The target is a DUF3297 family protein from Comamonas.

Target sequence: MTQPTERPALPDHLSIDPRSPHFVAAVFEHDVGIRFNGQERQDVEEYCVSEGWVKVPAGKTLDRKGRPLLMKLKGTVEAYYR

Starting nanobody, numbered sequentially along the chain: QVQLQESGGGLVQPGGSLRLSCAASGFDSDIKLMRWYRQAPGEEREFVAFIDIIDDYTNYADSVKGRFTISRDNGKNTLYLQMNSLKPEDTAVYFCVATRNISRGSWGQGTQVTVSS

Folding the sequences together gives this model.
Amino acid sequence: MTQPTERPALPDHLSIDPRSPHFVAAVFEHDVGIRFNGQERQDVEEYCVSEGWVKVPAGKTLDRKGRPLLMKLKGTVEAYYR
Amino acid sequence: QVQLQESGGGLVQPGGSLRLSCAASGFDSDIKLMRWYRQAPGEEREFVAFIDIIDDYTNYADSVKGRFTISRDNGKNTLYLQMNSLKPEDTAVYFCVATRNISRGSWGQGTQVTVSS
Repeated sequence: MTQPTERPALPDHLSIDPRSPHFVAAVFEHDVGIRFNGQERQDVEEYCVSEGWVKVPAGKTLDRKGRPLLMKLKGTVEAYYR
Repeated sequence: QVQLQESGGGLVQPGGSLRLSCAASGFDSDIKLMRWYRQAPGEEREFVAFIDIIDDYTNYADSVKGRFTISRDNGKNTLYLQMNSLKPEDTAVYFCVATRNISRGSWGQGTQVTVSS
């Protein structure tokens, strides 16, 4: 029984973008929760716990690859598996 | 609001094939990934596969690699799962999931796949 290899520890830095070096496919096999400054957020596309930020959509504006432009919010980040 | 409806499930013998479809309505540019999950009776949901909406990058659970193929149509409003070489352990309700971000997904109602002699 080797649960740690099937459900990895949540990374310090994680992105939903599969082409990001911070994308970890095994994490997205599970449900992840994010708290920012103590409040749940459901719009986080990237986070870094040690640097203390999240990236969220900046409205409906798209970048040149068709993805929403992101804004970085500095604060306390907690990631957990639901 | 994305609404998802799966279809194509059914009863099949071991070694057989099925193709599941997931029709999406309300699809928008916020969706990053489309995923398939499955749940057998009395078990937790299990990841099967995902596809990246922008450039069709895919990934599969080890248990289905080489047997299942995820894909999308040209309009990108229908997600497919081609399931070949089916085994009794593939028996489950299969769910389509649209994913916008790290924590939020929209789930379909599921379609039953039963692999039995």

All structures and outcomes described here are computed predictions, and none has been measured experimentally.

The first variant, S29G/I102L, is made from the starting nanobody, which is the reference until a variant improves on it. Binder Ser29 has no stable target contact, whereas Ile102 in CDR3 sits among target residues including Leu14, Phe28, Val32, Ile34 and Tyr47. If this pair is tested, it should come out about level with the reference, which is retained. Leu102 keeps a backbone hydrogen bond with target Val44 and trades Val32 for Ile16, suggesting that this largely hydrophobic pocket accepts either isomer.

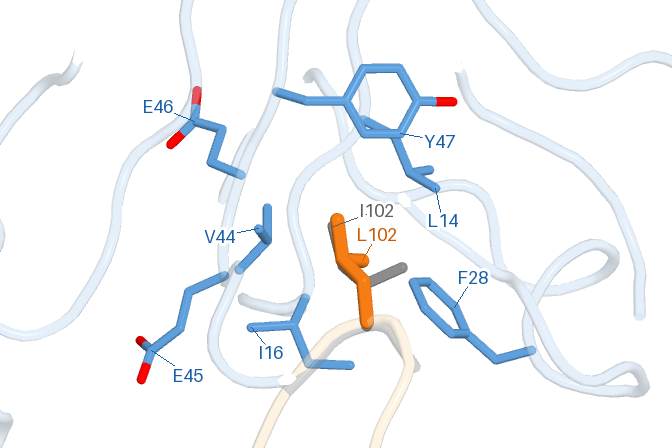
I102L, with the old side chain gray, the new one orange, and target residues including Leu14, Phe28 and Val44 blue. Here and below, any dashes link polar atoms that lie close in one sampled model; the text goes by what most predictions agree on, which may be fewer bonds.

In K32Y/I54E/N101V, the outgoing Lys32 of CDR1 forms a salt bridge with target Glu45, Ile54 of CDR2 touches target Arg67, and Asn101 of CDR3 hydrogen-bonds to the backbone of target Gln42. As long as this set is included, the binder is predicted to underperform the reference. Tyr32 hydrogen-bonds to target Glu45 and Glu54 pairs with target Arg19, but these gains may not repay the loss of the original salt bridge and of a hydrogen bond that valine's side chain cannot make.

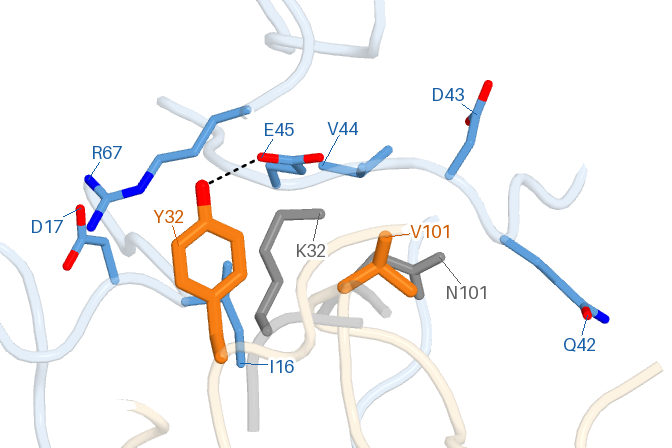
K32Y and N101V near target Ile16, Gln42, Asp43 and Glu45.

R35H replaces a CDR1 arginine that hydrogen-bonds to the backbone of target Phe28. With R35H on the binder, predicted binding is sharply down against the reference. No reliable pose emerges, so the cause is uncertain, but histidine may be too short to reach that backbone.

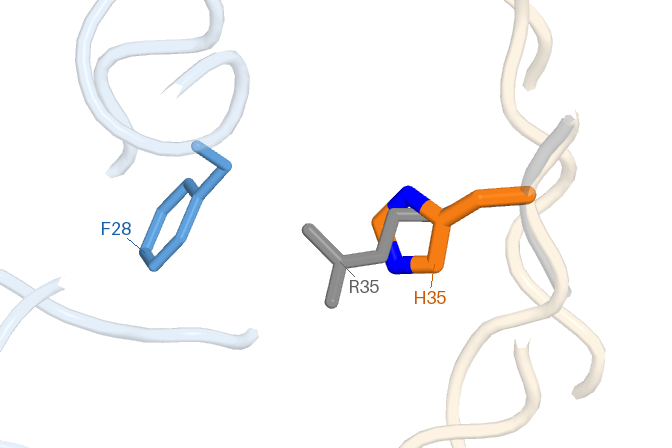
R35H laid onto the earlier design's pose, beside target Phe28.

K32E/F50M/N101R alters the binder's links to target Glu45 and Gln42, along with CDR2 Phe50, which rests on target Phe23 and Ala25. If tested, this variant should fall behind the reference. Met50 touches target Pro18 and Phe23, while Arg101 bridges to target Glu45 but gives up the Gln42 bond. Glu32 puts a negative charge beside that same glutamate, so repulsion plausibly contributes.

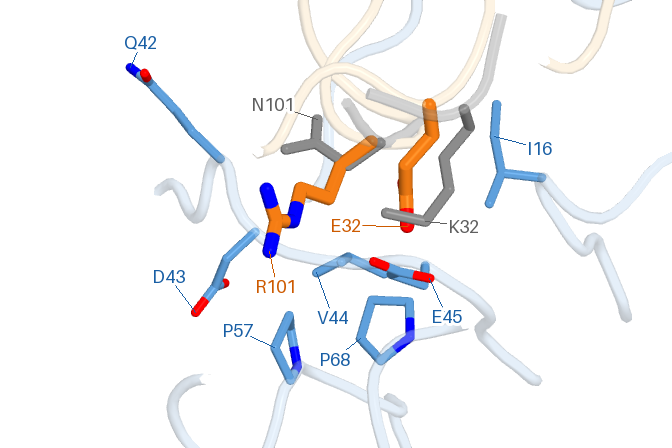
N101R and K32E around target Asp43, Glu45 and Pro57.

F50W/D55L changes two CDR2 residues: the ring on target Phe23 and Ala25, and an aspartate paired with target Arg19. As long as both substitutions are included, the binder is expected to outbind the reference, and they are carried forward. Trp50 keeps the ring's partners, and Leu55 and Ile54 both lie against target Pro18 and Arg19. Broader nonpolar contact seems to outweigh the loss of the salt bridge and of contacts from binder Tyr37, though neither substitution can be credited alone.

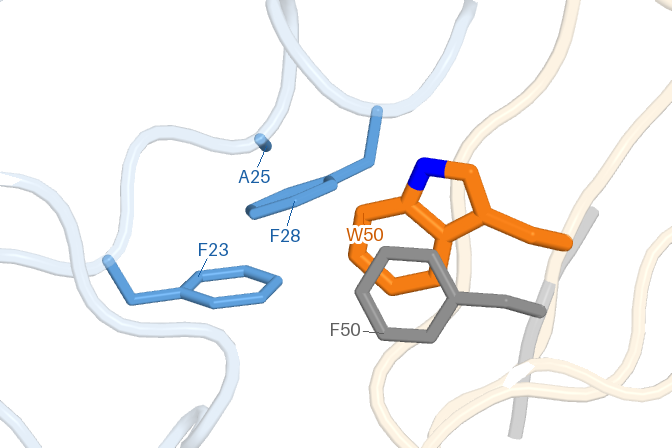
F50W beside target Phe23, Ala25 and Phe28.

K32R exchanges the lysine that touches target Ile16 and pairs with Glu45. With arginine here, modelled binding is down against the reference. Arg32 bridges to both Asp17 and Glu45 of the target, but binder Leu33 loses target Phe28, and binder Ile54 loses target Pro18 and Arg19. The larger charged group may gain its extra partner at the expense of neighbouring packing.

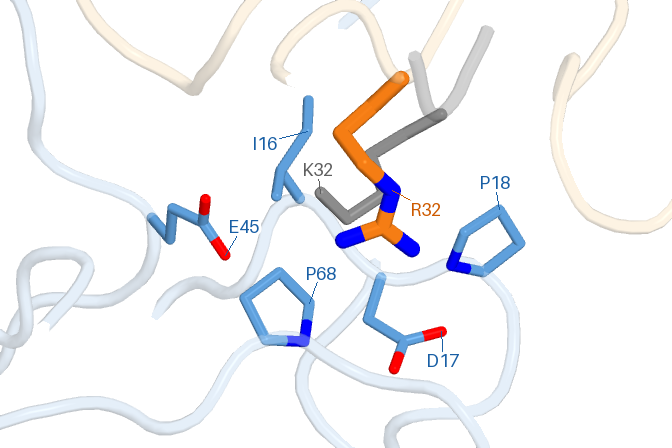
K32R among target Ile16, Asp17 and Glu45.

In D52E/N101S/S103D, binder Asp52 initially touches target Pro18, while Asn101 and Ser103 hydrogen-bond to the target backbone at Gln42 and Arg41, respectively. If this combination is tested, it should come out ahead, and it becomes the reference. Glu52 and Ser101 preserve the proline contact and the Gln42 bond. Asp103 bonds to the backbone of target Gln42, Asp43 and Val44. A carboxylate is well suited to a run of backbone amides, which may offset the nearby charge of Asp43, although its contribution is not isolated.

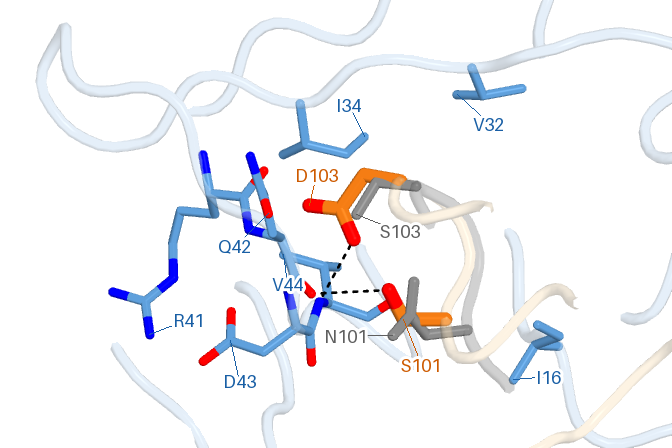
S103D and N101S along target Arg41, Gln42, Asp43 and Val44.

S101G/I102V/D103E changes the binder's pocket residue and the backbone-binding side chains on either side. As long as these substitutions are present, the binder is predicted to fall far short of the reference. Gly101 only grazes the target, Val102 loses target Val32, Glu45 and Glu46, and Glu103 retains a hydrogen bond only to target Asp43. This stretch of CDR3 appears to depend on closely matched side-chain lengths.

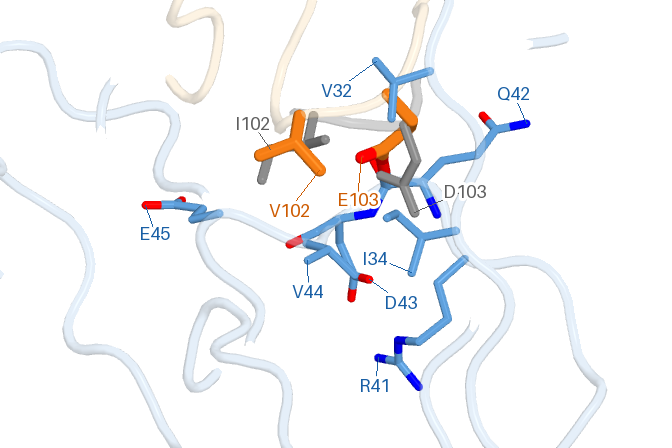
I102V and D103E near target Val32, Ile34, Asp43 and Val44.

R104S shortens a CDR3 arginine lying against target Gln42. With R104S on the binder, computed binding is up, making this the new reference. Ser104 still touches that glutamine, and binder Asp30 gains contact with target Pro68. These small differences do not clearly explain the improvement.

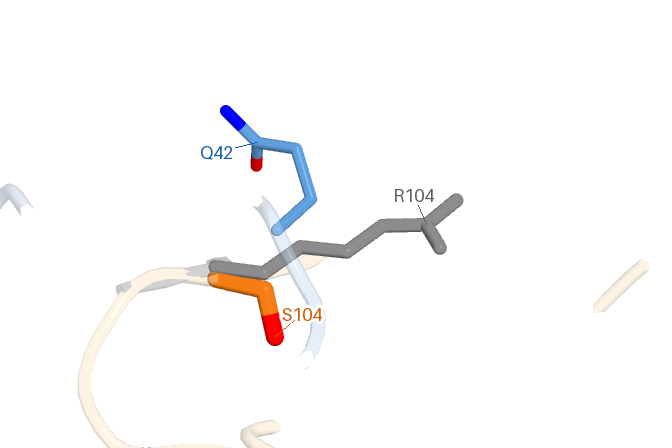
R104S beside target Gln42.

I102Y puts an aromatic ring in place of the isoleucine surrounded by target Leu14, Phe28, Val32 and their neighbours. If tested, it should land far behind the reference. The variant cannot be placed on the target with confidence. Since leucine is tolerated here, tyrosine is probably too bulky or too polar for the pocket.

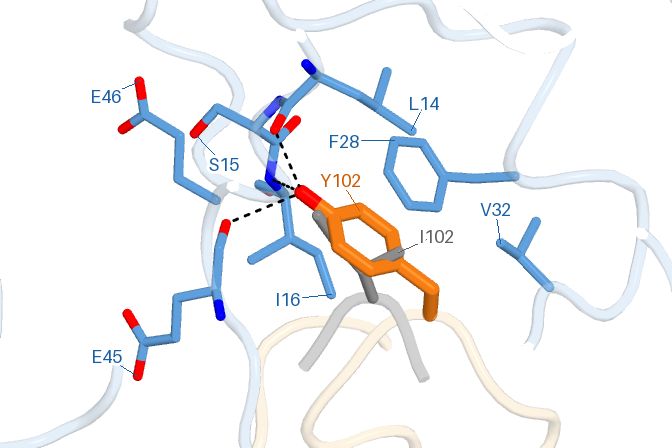
I102Y with target Leu14, Phe28, Val32 and Glu45.

L33K/R35E/W50F concerns binder residues that all meet target Phe28. Leu33 also touches target Ile16, Arg35 now pairs with target Asp31, and Trp50 hydrogen-bonds to the backbone of target Ala25. As long as this set is included, the binder is expected to bind much more weakly than the reference. Lys33 keeps leucine's partners, Phe50 touches only target Phe23, and Glu35 loses the arginine's salt bridge and backbone bonds. Charge reversal at 35 is a likely cause, given the sensitivity seen with R35H.

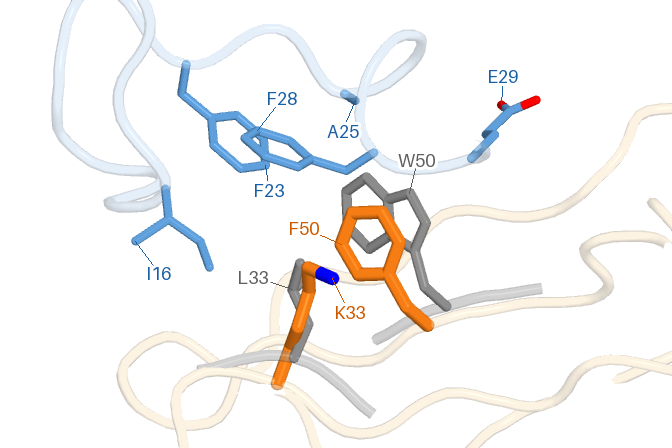
W50F and L33K near target Ile16, Phe23, Ala25 and Phe28.

T99L replaces a CDR3 threonine that only brushes target Ile16. With leucine on the binder, predicted binding is up against the reference, and the substitution is kept. Leu99 settles against Ile16 as binder Leu33 relinquishes it, and binder Trp50 adds contact with target Glu29. The longer, nonpolar side chain probably covers the target's isoleucine more effectively.

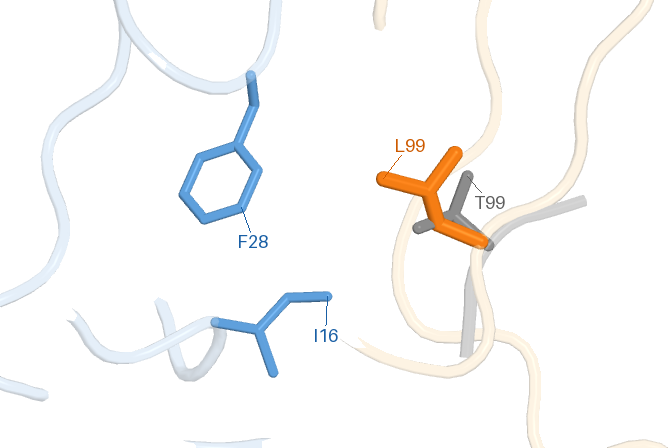
T99L beside target Ile16 and Phe28.

S101L exchanges the serine that hydrogen-bonds to the backbone of target Gln42. If this substitution is tested, it should come out far behind the reference. Leu101 reaches further, to target Glu45 and Pro57, but the hydrogen bond disappears. Asparagine and serine both make that bond, so a compact polar group appears to matter more here than added contact.

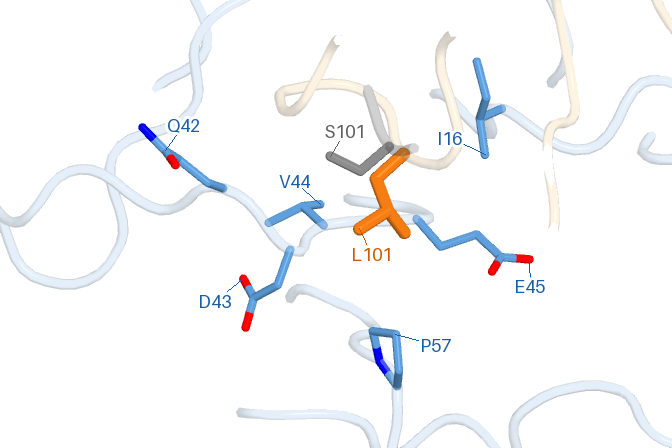
S101L among target Gln42, Asp43, Glu45 and Pro57.

In L33I/W50F/R100L, binder Leu33 starts on target Phe28, Trp50 spans target Phe23, Ala25, Phe28 and Glu29, and Arg100 scarcely reaches target Glu45. As long as all three are included, the binder should track the reference closely, and they are not adopted. Ile33 touches target Ile16 as well as Phe28, while Phe50 keeps target Ala25 and Phe28 without the hydrogen bond. Gains and losses may cancel, and tryptophan seems dispensable in this setting.

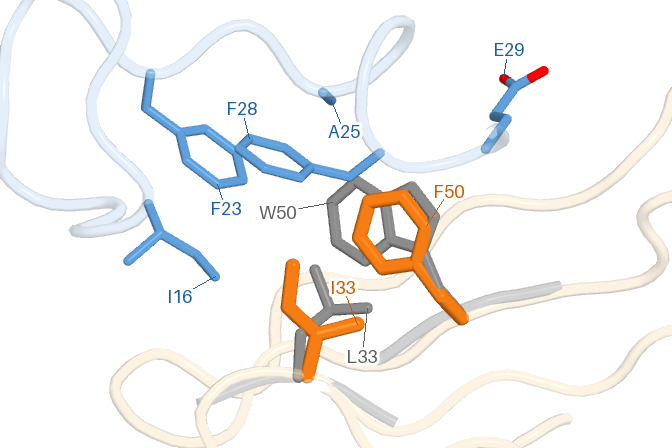
W50F and L33I near target Ile16, Ala25 and Phe28.

D28Q/S101Y/I102Y alters CDR1 Asp28, which has no lasting target contact, together with the serine bonded to target Gln42 and the isoleucine in the pocket. With these on the binder, predicted binding drops steeply from the reference. No dependable pose is available to interpret, but I102Y alone has a similar effect and could account for it.

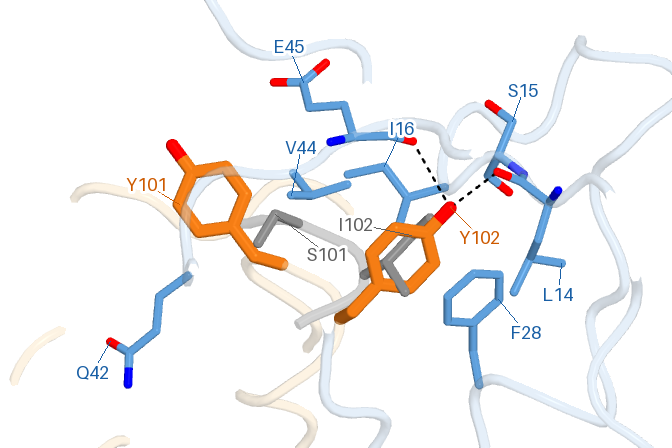
I102Y and S101Y with target Leu14, Phe28, Gln42 and Val44.

L33V/I54F shortens the leucine on target Phe28 and enlarges the isoleucine on target Pro18 and Arg19. If tested, the pair should trail the reference by a wide margin. Val33 and Phe54 make only glancing contact with target Ile16 and Arg19, respectively, and binder Trp50 and Leu55 also lose interactions. A poorer fit at either site may unsettle the surrounding interface.

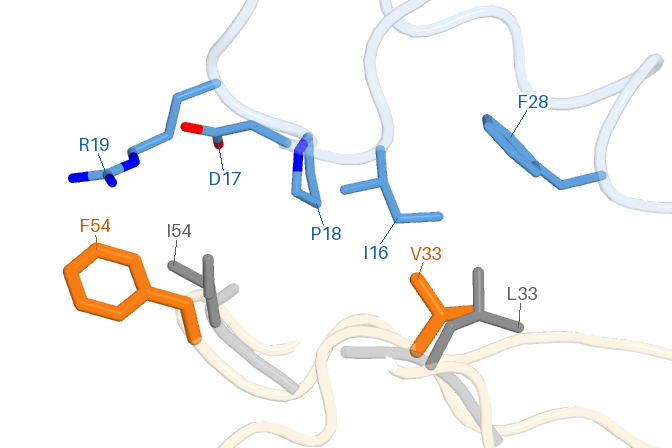
I54F and L33V near target Ile16, Pro18, Arg19 and Phe28.

The best design overall carries F50W/D52E/D55L/T99L/N101S/S103D/R104S. It is predicted to bind far better than the starting nanobody, and its interface is modelled with confidence.

Final sequence: QVQLQESGGGLVQPGGSLRLSCAASGFDSDIKLMRWYRQAPGEEREFVAWIEIILDYTNYADSVKGRFTISRDNGKNTLYLQMNSLKPEDTAVYFCVALRSIDSGSWGQGTQVTVSS

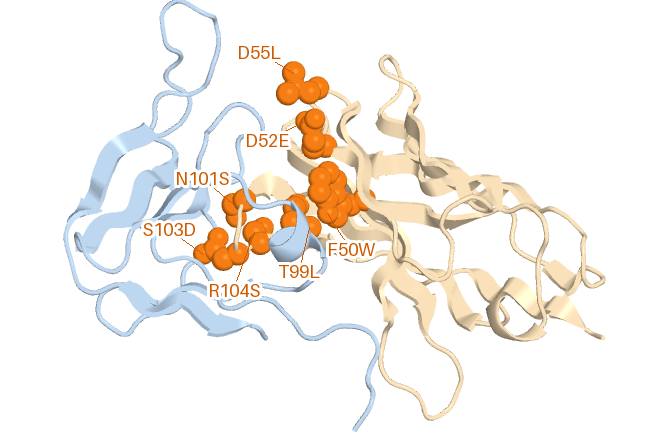
The final complex, with the target pale blue, the binder pale orange, and side chains that differ from the start as orange spheres.

The predictions favor a binder anchored through CDR3, with isoleucine or leucine at 102 filling the target's pocket around Leu14, Phe28, Ile34 and Val44. On either side they favor short polar residues that bond to the target backbone from Gln42 to Val44, as Ser101 and Asp103 do. Leucine at binder position 99, against target Ile16, and serine at 104 each bring a predicted gain of their own.

Elsewhere on the binder, the favored arrangement has Lys32 facing target Glu45, Arg35 reaching target Asp31 and the nearby backbone, and leucine or isoleucine at 33 on target Phe28. In CDR2 it has an aromatic ring at 50 by target Ala25, and aliphatic residues at 54 and 55 over target Pro18 and Arg19. The predictions argue against tyrosine at 102, leucine at 101, histidine at 35 and even arginine at 32. Acidic residues at 32 or 35, and valine at 33 with phenylalanine at 54, also look best avoided, although that evidence comes only from combined substitutions.